The target is a carbohydrate-binding protein from Clostridia: MFRLPTAQRRIEKRQTAQIDHGISITPMPITMNEEVTITYDGHLAQNNAQAVYLHVGSGDVRSWENVQDIQMEKVNDAWVANIVPTDSRLNFCFHDGANNWDNNYNLNWSVTVHNGRQI

The starting design is a minibinder of 70 residues: SMTDNQKYYAALYEKYPDEARAFYERKLAANPGTPKGREAANLLEGLDRGNPLDIYTAMYDYEDQVLEKQ

Backbone model:
Amino acid sequence: MFRLPTAQRRIEKRQTAQIDHGISITPMPITMNEEVTITYDGHLAQNNAQAVYLHVGSGDVRSWENVQDIQMEKVNDAWVANIVPTDSRLNFCFHDGANNWDNNYNLNWSVTVHNGRQI
Amino acid sequence: SMTDNQKYYAALYEKYPDEARAFYERKLAANPGTPKGREAANLLEGLDRGNPLDIYTAMYDYEDQVLEKQ
Repeated sequence: MFRLPTAQRRIEKRQTAQIDHGISITPMPITMNEEVTITYDGHLAQNNAQAVYLHVGSGDVRSWENVQDIQMEKVNDAWVANIVPTDSRLNFCFHDGANNWDNNYNLNWSVTVHNGRQI
Repeated sequence: SMTDNQKYYAALYEKYPDEARAFYERKLAANPGTPKGREAANLLEGLDRGNPLDIYTAMYDYEDQVLEKQ
């Protein structure tokens, strides 16, 4: 009874992850059913895109499921989206709605979503 | 700046690769067919593929659950 539960300790230590290509993820690790903020200031933003969309899905990295395009909000010189992951993997990339993509050389980004308290 | 956390956890994995993988292998074996087991399996696959965000996640938890407990 003398230590915080593991899940609560993990929540209190969560971080902002800074990724190559101008991406920040807050909080990291990403937890199922909890809001995560993705911030982007990569080459679409640096080339003055008038809109940026978070292209996001679940499932296998080579066969995405439930794909959505979420219009990001411009905040200062960056683009921001808030999402609530509901599956075990998050796959994503970015585009400007005009067929210009920032997709990590076609690899995209993919991350395991923690189950939180589902056990 | 943009890669500081990613570099930190990549370096941590380079320091404890066998230990971290064993930790998740034990989690998978102890939790067959459950969300905790599926999480461990996903992280093991990410470690095998060199996925930077899965390395980040795996080593964040390994540090928190193993290294910082003594």

The site on the target has a hydrophobic patch formed by Ile19, Met28, Trp109 and Val111. Nearby are the polar groups of Arg89, Thr112, His114 and Asn115, and a basic stretch that includes Arg9, Arg10 and Lys13. The binder meets this surface mainly with its third and fourth helices. All structures and effects described here come from computation, not from experiment.

## Design 1: Q65E

Introduced into the starting design, Q65E produces a predicted gain in binding. Neither glutamine nor glutamate at this fourth-helix position makes a steady contact, so no direct interaction explains the gain. The extra negative charge may suit the target's basic stretch, and an unfavorable approach between binder Glu45 and target Asp60 disappears. Q65E is carried forward.

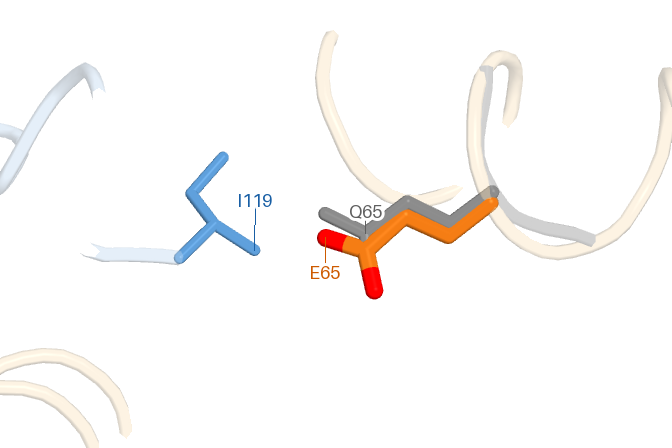
Q65E near target Ile119, with the old binder laid onto the new pose, the old side chain in gray, the new one in orange and the target in blue. These views use one predicted model apiece and draw its polar contacts as dashes; the text follows the consensus of the predictions, so the two can differ.

## Design 2: N5E, Q6S, K36E, L53D

The model suggests that N5E, Q6S, K36E and L53D leave affinity far lower than in the best design so far. The binder can no longer be placed reliably. Previously, its Asn5 and Gln6 hydrogen-bond to the target backbone, and its Leu53 rests against target Ile19, Met28 and Val111. A charge in that hydrophobic patch is a likely cause, although this design cannot separate the four mutations.

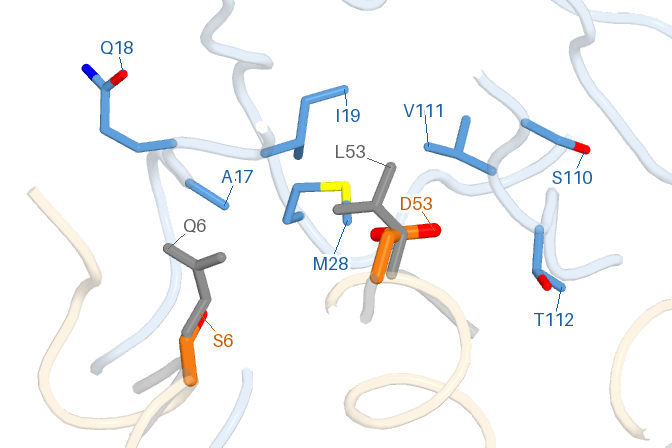
L53D and Q6S, with target Ala17, Gln18, Ile19, Met28 and Val111.

## Design 3: Y60F

If the binder acquires Y60F, the complex is expected to be about as stable as before. Removing the hydroxyl costs a hydrogen bond to the backbone of target Arg10, but the ring still lies against target Arg14 and Pro29 and now meets Lys13. That hydrogen bond therefore seems dispensable. The binder keeps Tyr60.

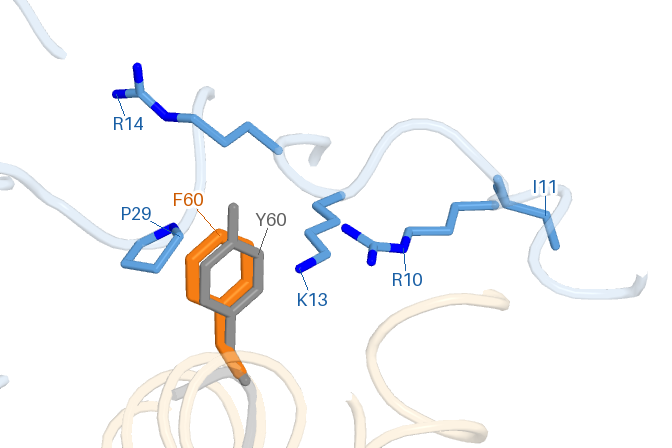
Y60F among target Arg10, Lys13, Arg14 and Pro29.

## Design 4: N5D, L43R, L53P, D61E

Compared with the best design so far, N5D, L43R, L53P and D61E give much worse predicted binding. No dependable pose emerges, so any explanation is inference. Proline at binder position 53 could distort the fourth helix, while L43R puts a long, charged side chain where leucine sits against target Thr112. The set is dropped.

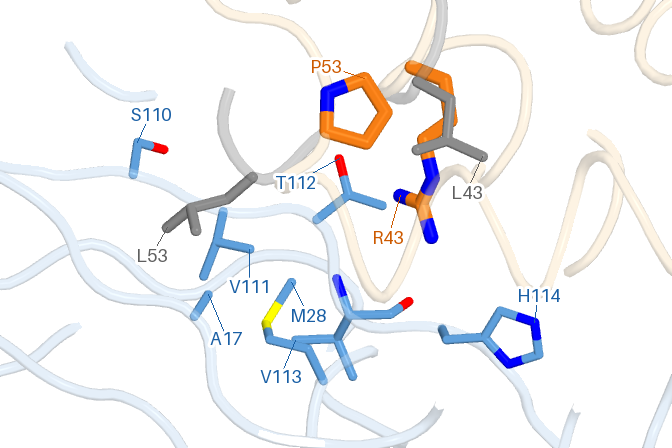
L53P and L43R laid onto the earlier pose, with target Met28, Val111, Thr112 and His114.

## Design 5: P35V

Carrying P35V, the binder is predicted to bind much like the best design so far. Binder Pro35, in the third helix, only grazes target Asn115, and valine does little more, brushing Met32 and Asn115. The position appears too peripheral for this swap to matter, and proline stays.

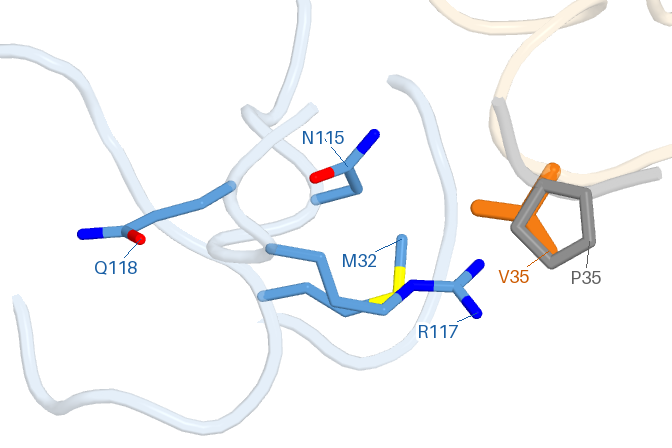
P35V beside target Met32, Asn115, Arg117 and Gln118.

## Design 6: L43E, Y60F, E63H, E68T

Together, L43E, Y60F, E63H and E68T produce a large predicted loss in binding. The binder finds no convincing placement. Y60F is neutral alone, and binder Glu63 and Glu68 have little contact to lose, so suspicion falls on charging Leu43, which lies against target Thr112. Removing two acids from the helix facing the target's basic stretch could also contribute.

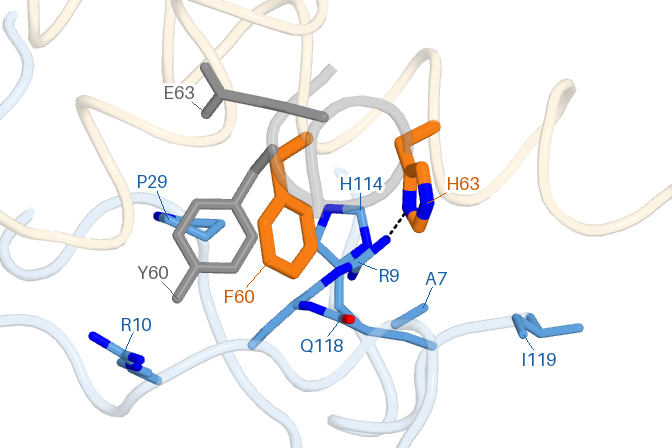
Y60F and E63H, with target Arg9, Arg10, Pro29 and His114.

## Design 7: Q6M, K36V, R49D, Y60V

The model suggests that Q6M, K36V, R49D and Y60V leave affinity about where it was. Of the tyrosine's partners, binder Val60 keeps only target Pro29. Meanwhile, binder Met6 lies against target Ala17 and Ile19, binder Val36 meets target Ile119, and R49D removes a positive charge near target Arg62. Gains and losses may cancel, but a ring at position 60 is apparently not essential in this setting. None of the four is retained.

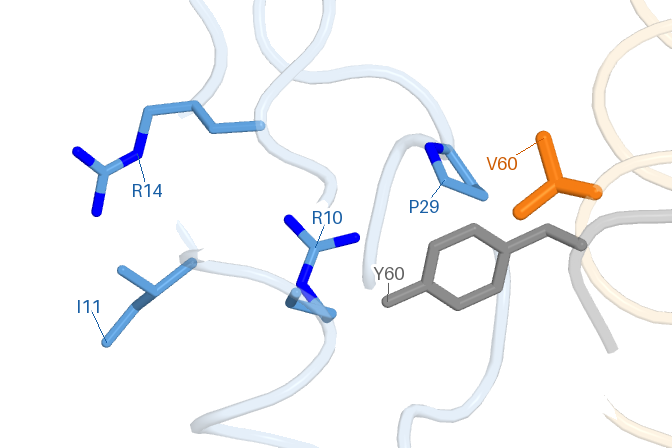
Y60V with target Arg10, Ile11, Arg14 and Pro29.

## Design 8: S1T

With S1T, the modelled complex is about as stable as before. Serine and threonine alike only skim target Gln18 from the binder's N-terminus, so the added methyl group probably has little to do. Binder Glu39 and Tyr60 lose hydrogen bonds to the target backbone without evident cost. Serine stays.

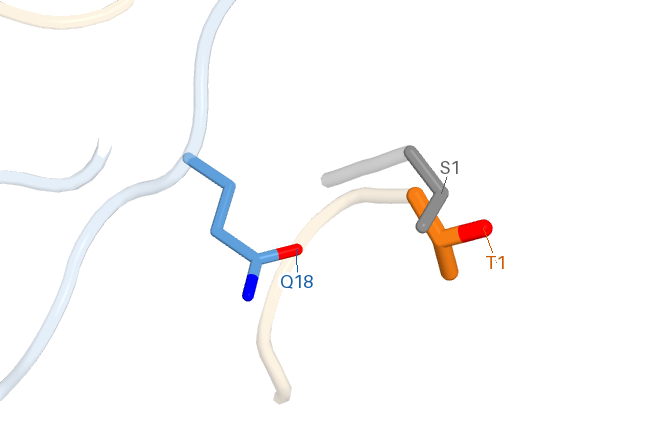
S1T next to target Gln18.

## Design 9: K36Q, R49E, Y60Q, D64Q

Set against the best design so far, K36Q, R49E, Y60Q and D64Q come out worse in predicted binding. Binder Glu49 turns a repulsion with target Arg62 into a salt bridge. However, binder Gln64 offers target Arg10 only a hydrogen bond in place of a salt bridge, and binder Gln60 bonds to the backbone of target Lys13 and Met28 without the ring's packing. These losses plausibly outweigh the new charge pair, though no single mutation can be blamed.

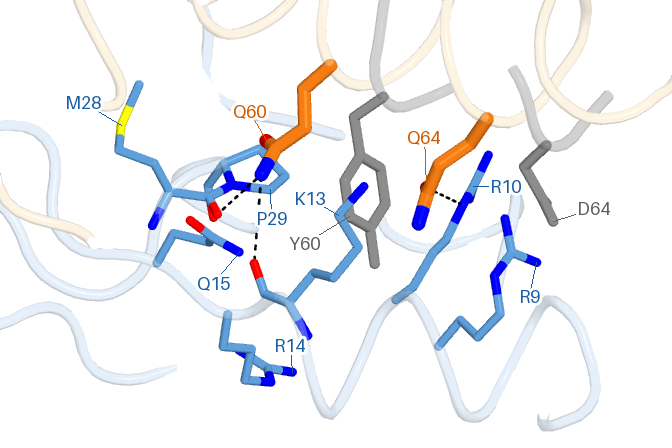
Y60Q and D64Q, with target Arg10, Lys13, Met28 and Pro29.

## Design 10: L53I

Carrying L53I, the binder is expected to be about as strong as the best design so far. Isoleucine keeps leucine's contacts with target Ile19, Met28 and Val111 and adds Ile25. The patch seems to accept a different branching pattern when size and hydrophobicity are preserved. Leucine remains in place.

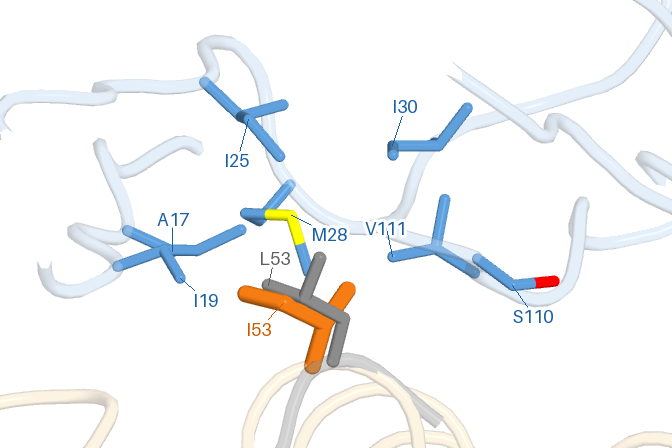
L53I among target Ile19, Ile25, Met28 and Val111.

## Design 11: E63M

Introduced into the best design so far, E63M produces a predicted loss in binding. Binder Glu63 has no steady partner, whereas methionine reaches target Phe2 and Leu4. The pose shifts, however: binder Thr57 loses contact with target His114, and binder Glu45 approaches the like-charged target Asp60. The new hydrophobic contact may come at the expense of the fit elsewhere.

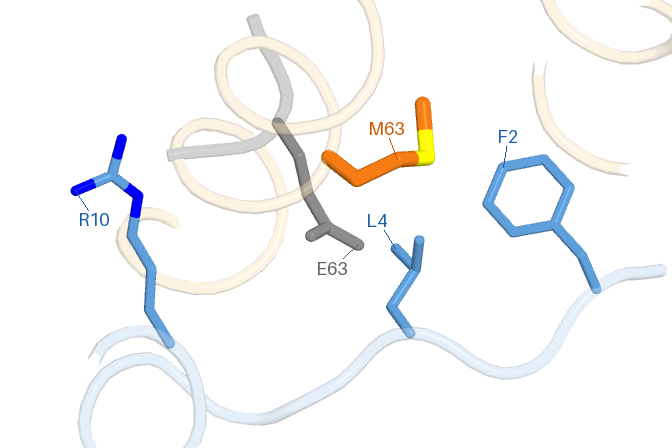
E63M with target Phe2, Leu4 and Arg10.

## Design 12: R49L

According to the model, R49L leaves affinity essentially unchanged. Binder Arg49, in the third helix, sits near target Arg62, and leucine removes this like-charge pairing without making a lasting contact of its own. The repulsion is probably mild, as it often is between flexible side chains in water. The mutation is not kept.

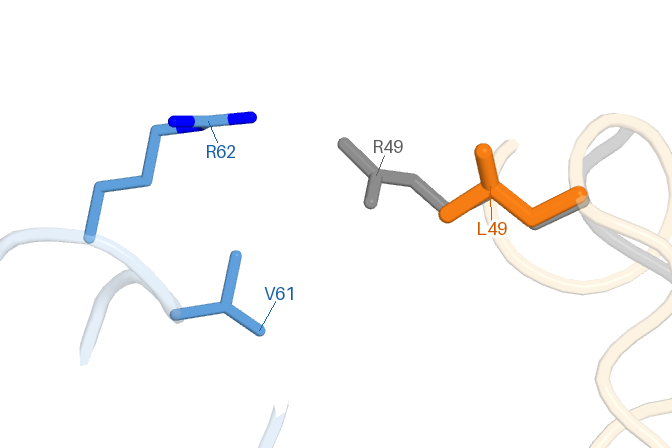
R49L beside target Val61 and Arg62.

## Design 13: T3E, E39N, D54S, Y60E

If the binder acquires T3E, E39N, D54S and Y60E, the complex is predicted to be far less stable. Its geometry becomes uncertain, and all four original residues have contacts to lose. Binder Thr3 bonds to the backbone of target Thr16, binder Glu39 engages target His114 and Asn115, binder Asp54 links target Arg89 and Thr112, and binder Tyr60 covers target Pro29. Any of these losses could contribute.

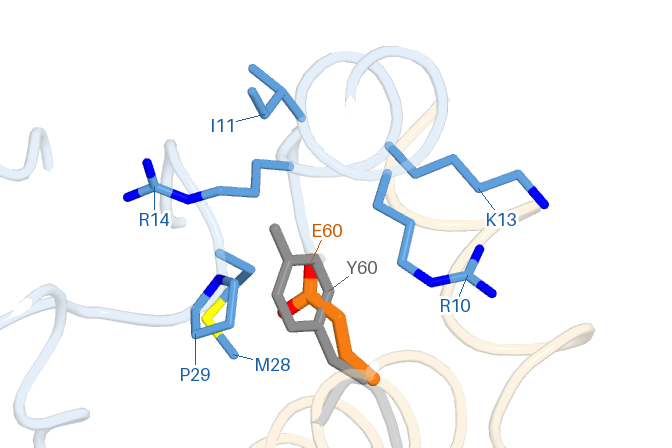
Y60E laid onto the earlier pose, with target Arg10, Lys13, Arg14 and Pro29.

## Design 14: D54N

Relative to the best design so far, D54N alone gives far worse computed binding. Binder Asp54, in the fourth helix, forms a salt bridge with target Arg89 and hydrogen-bonds to both the backbone and side chain of target Thr112. Asparagine is nearly the same size, yet yields no trustworthy pose. It lacks the charge and replaces an acceptor oxygen with a donor group, which suggests that this spot needs the carboxylate itself.

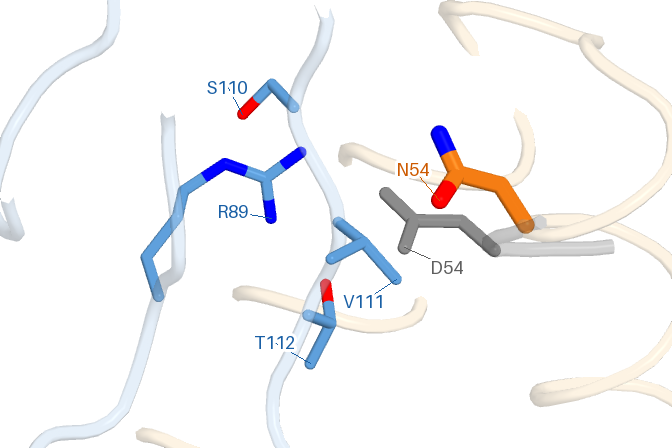
D54N laid onto the earlier pose, with target Arg89, Ser110, Val111 and Thr112.

## Design 15: T3R, Y60F, D61I, E63R

Carrying T3R, Y60F, D61I and E63R, the binder is predicted to be stronger than the best design so far. Binder Ile61 gives up aspartate's hydrogen bond to target His114 but still rests against it, and binder Phe60 lies along target Arg10, Lys13, Arg14 and Pro29. Neither new arginine has a steady partner. Elsewhere, binder Glu39 gains a hydrogen bond to target His114, and binder Leu53 gains contact with target Trp109.

A nonpolar residue at position 61 may be cheaper to bury than an acid, but D61I is not tested alone, so the gain belongs to the set. All four mutations are carried forward.

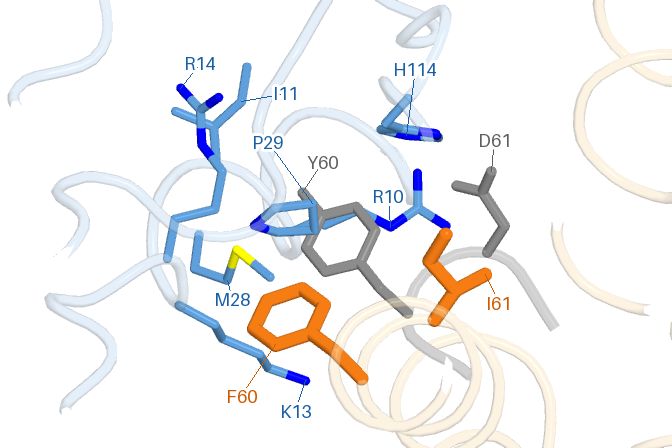
Y60F and D61I, with target Arg10, Lys13, Arg14, Pro29 and His114.

## Design 16: Q6W, E39T, N42E, L53Y

The model suggests that Q6W, E39T, N42E and L53Y leave affinity far below that of design 15. Binder Tyr53 keeps target Ile19, Trp109 and Val111 but loses Met28, Phe92 and Ser110, perhaps because the ring fits poorly. Binder Thr39 lacks glutamate's hydrogen bonds to target His114 and Asn115, and binder Trp6 loses the contact with target Ile19. Binder Glu42 gains a salt bridge to target Arg89 and a hydrogen bond to Ser88, evidently too little to compensate.

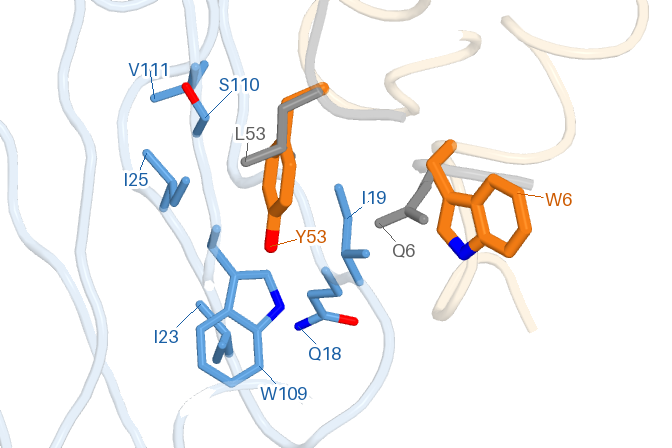
L53Y and Q6W, with target Gln18, Ile19, Trp109 and Val111.

## Design 17: L53D

With L53D alone, the complex is expected to be far less stable than that of the best design so far. Binder Leu53 nestles among target Ile19, Met28, Phe92, Trp109, Ser110 and Val111, whereas the aspartate variant has no reliable pose. Burying a carboxylate there would probably mean stripping away its water with no compensating charge. This mutation could be enough to explain design 2 as well.

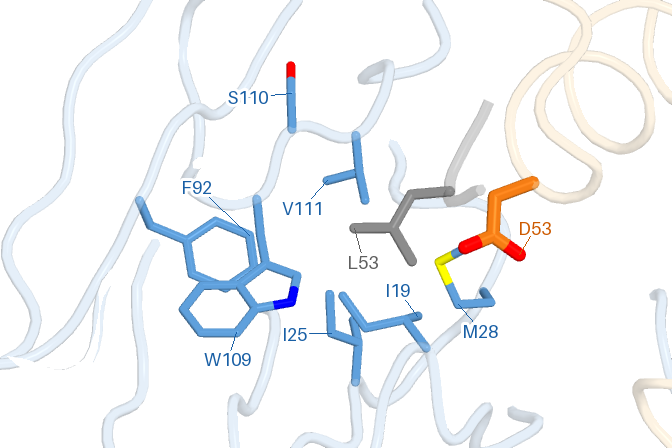
L53D among target Ile19, Met28, Phe92, Trp109 and Val111.

## What the target wants

The best design overall is design 15, which carries T3R, Y60F, D61I, E63R and Q65E and is predicted to bind far better than the start: SMRDNQKYYAALYEKYPDEARAFYERKLAANPGTPKGREAANLLEGLDRGNPLDIYTAMFIYRDEVLEKQ

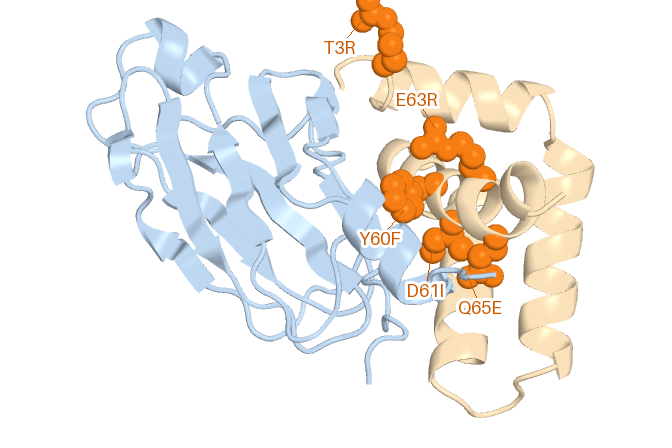
The final complex, with the target in pale blue, the binder in pale orange and the side chains that differ from the start as orange spheres.

The predictions favor an interface built on two neighbors in the binder's fourth helix. Position 53 calls for an aliphatic side chain, leucine or isoleucine, in the target's hydrophobic patch. Position 54 calls for aspartate to pair with target Arg89 and Thr112.

The remaining preferences are less certain because they rest mostly on combined mutations. On the binder, they are Glu39 beside target His114 and Asn115, Leu43 against target Thr112, Ile61 against target His114, and a residue at position 60, such as phenylalanine or tyrosine, that can pack against target Pro29. Acids seem to suit the target's basic stretch: in the final complex, binder Asp64, Glu65 and Glu68 each form a salt bridge with target Arg10, Lys13 or both.

The single swaps at binder positions 1, 35 and 49 make little computed difference. Above all, the predictions argue against putting an acid at position 53 or neutralizing Asp54. They also disfavor methionine at position 63 and, more tentatively, proline or tyrosine at 53 and a charge at 43.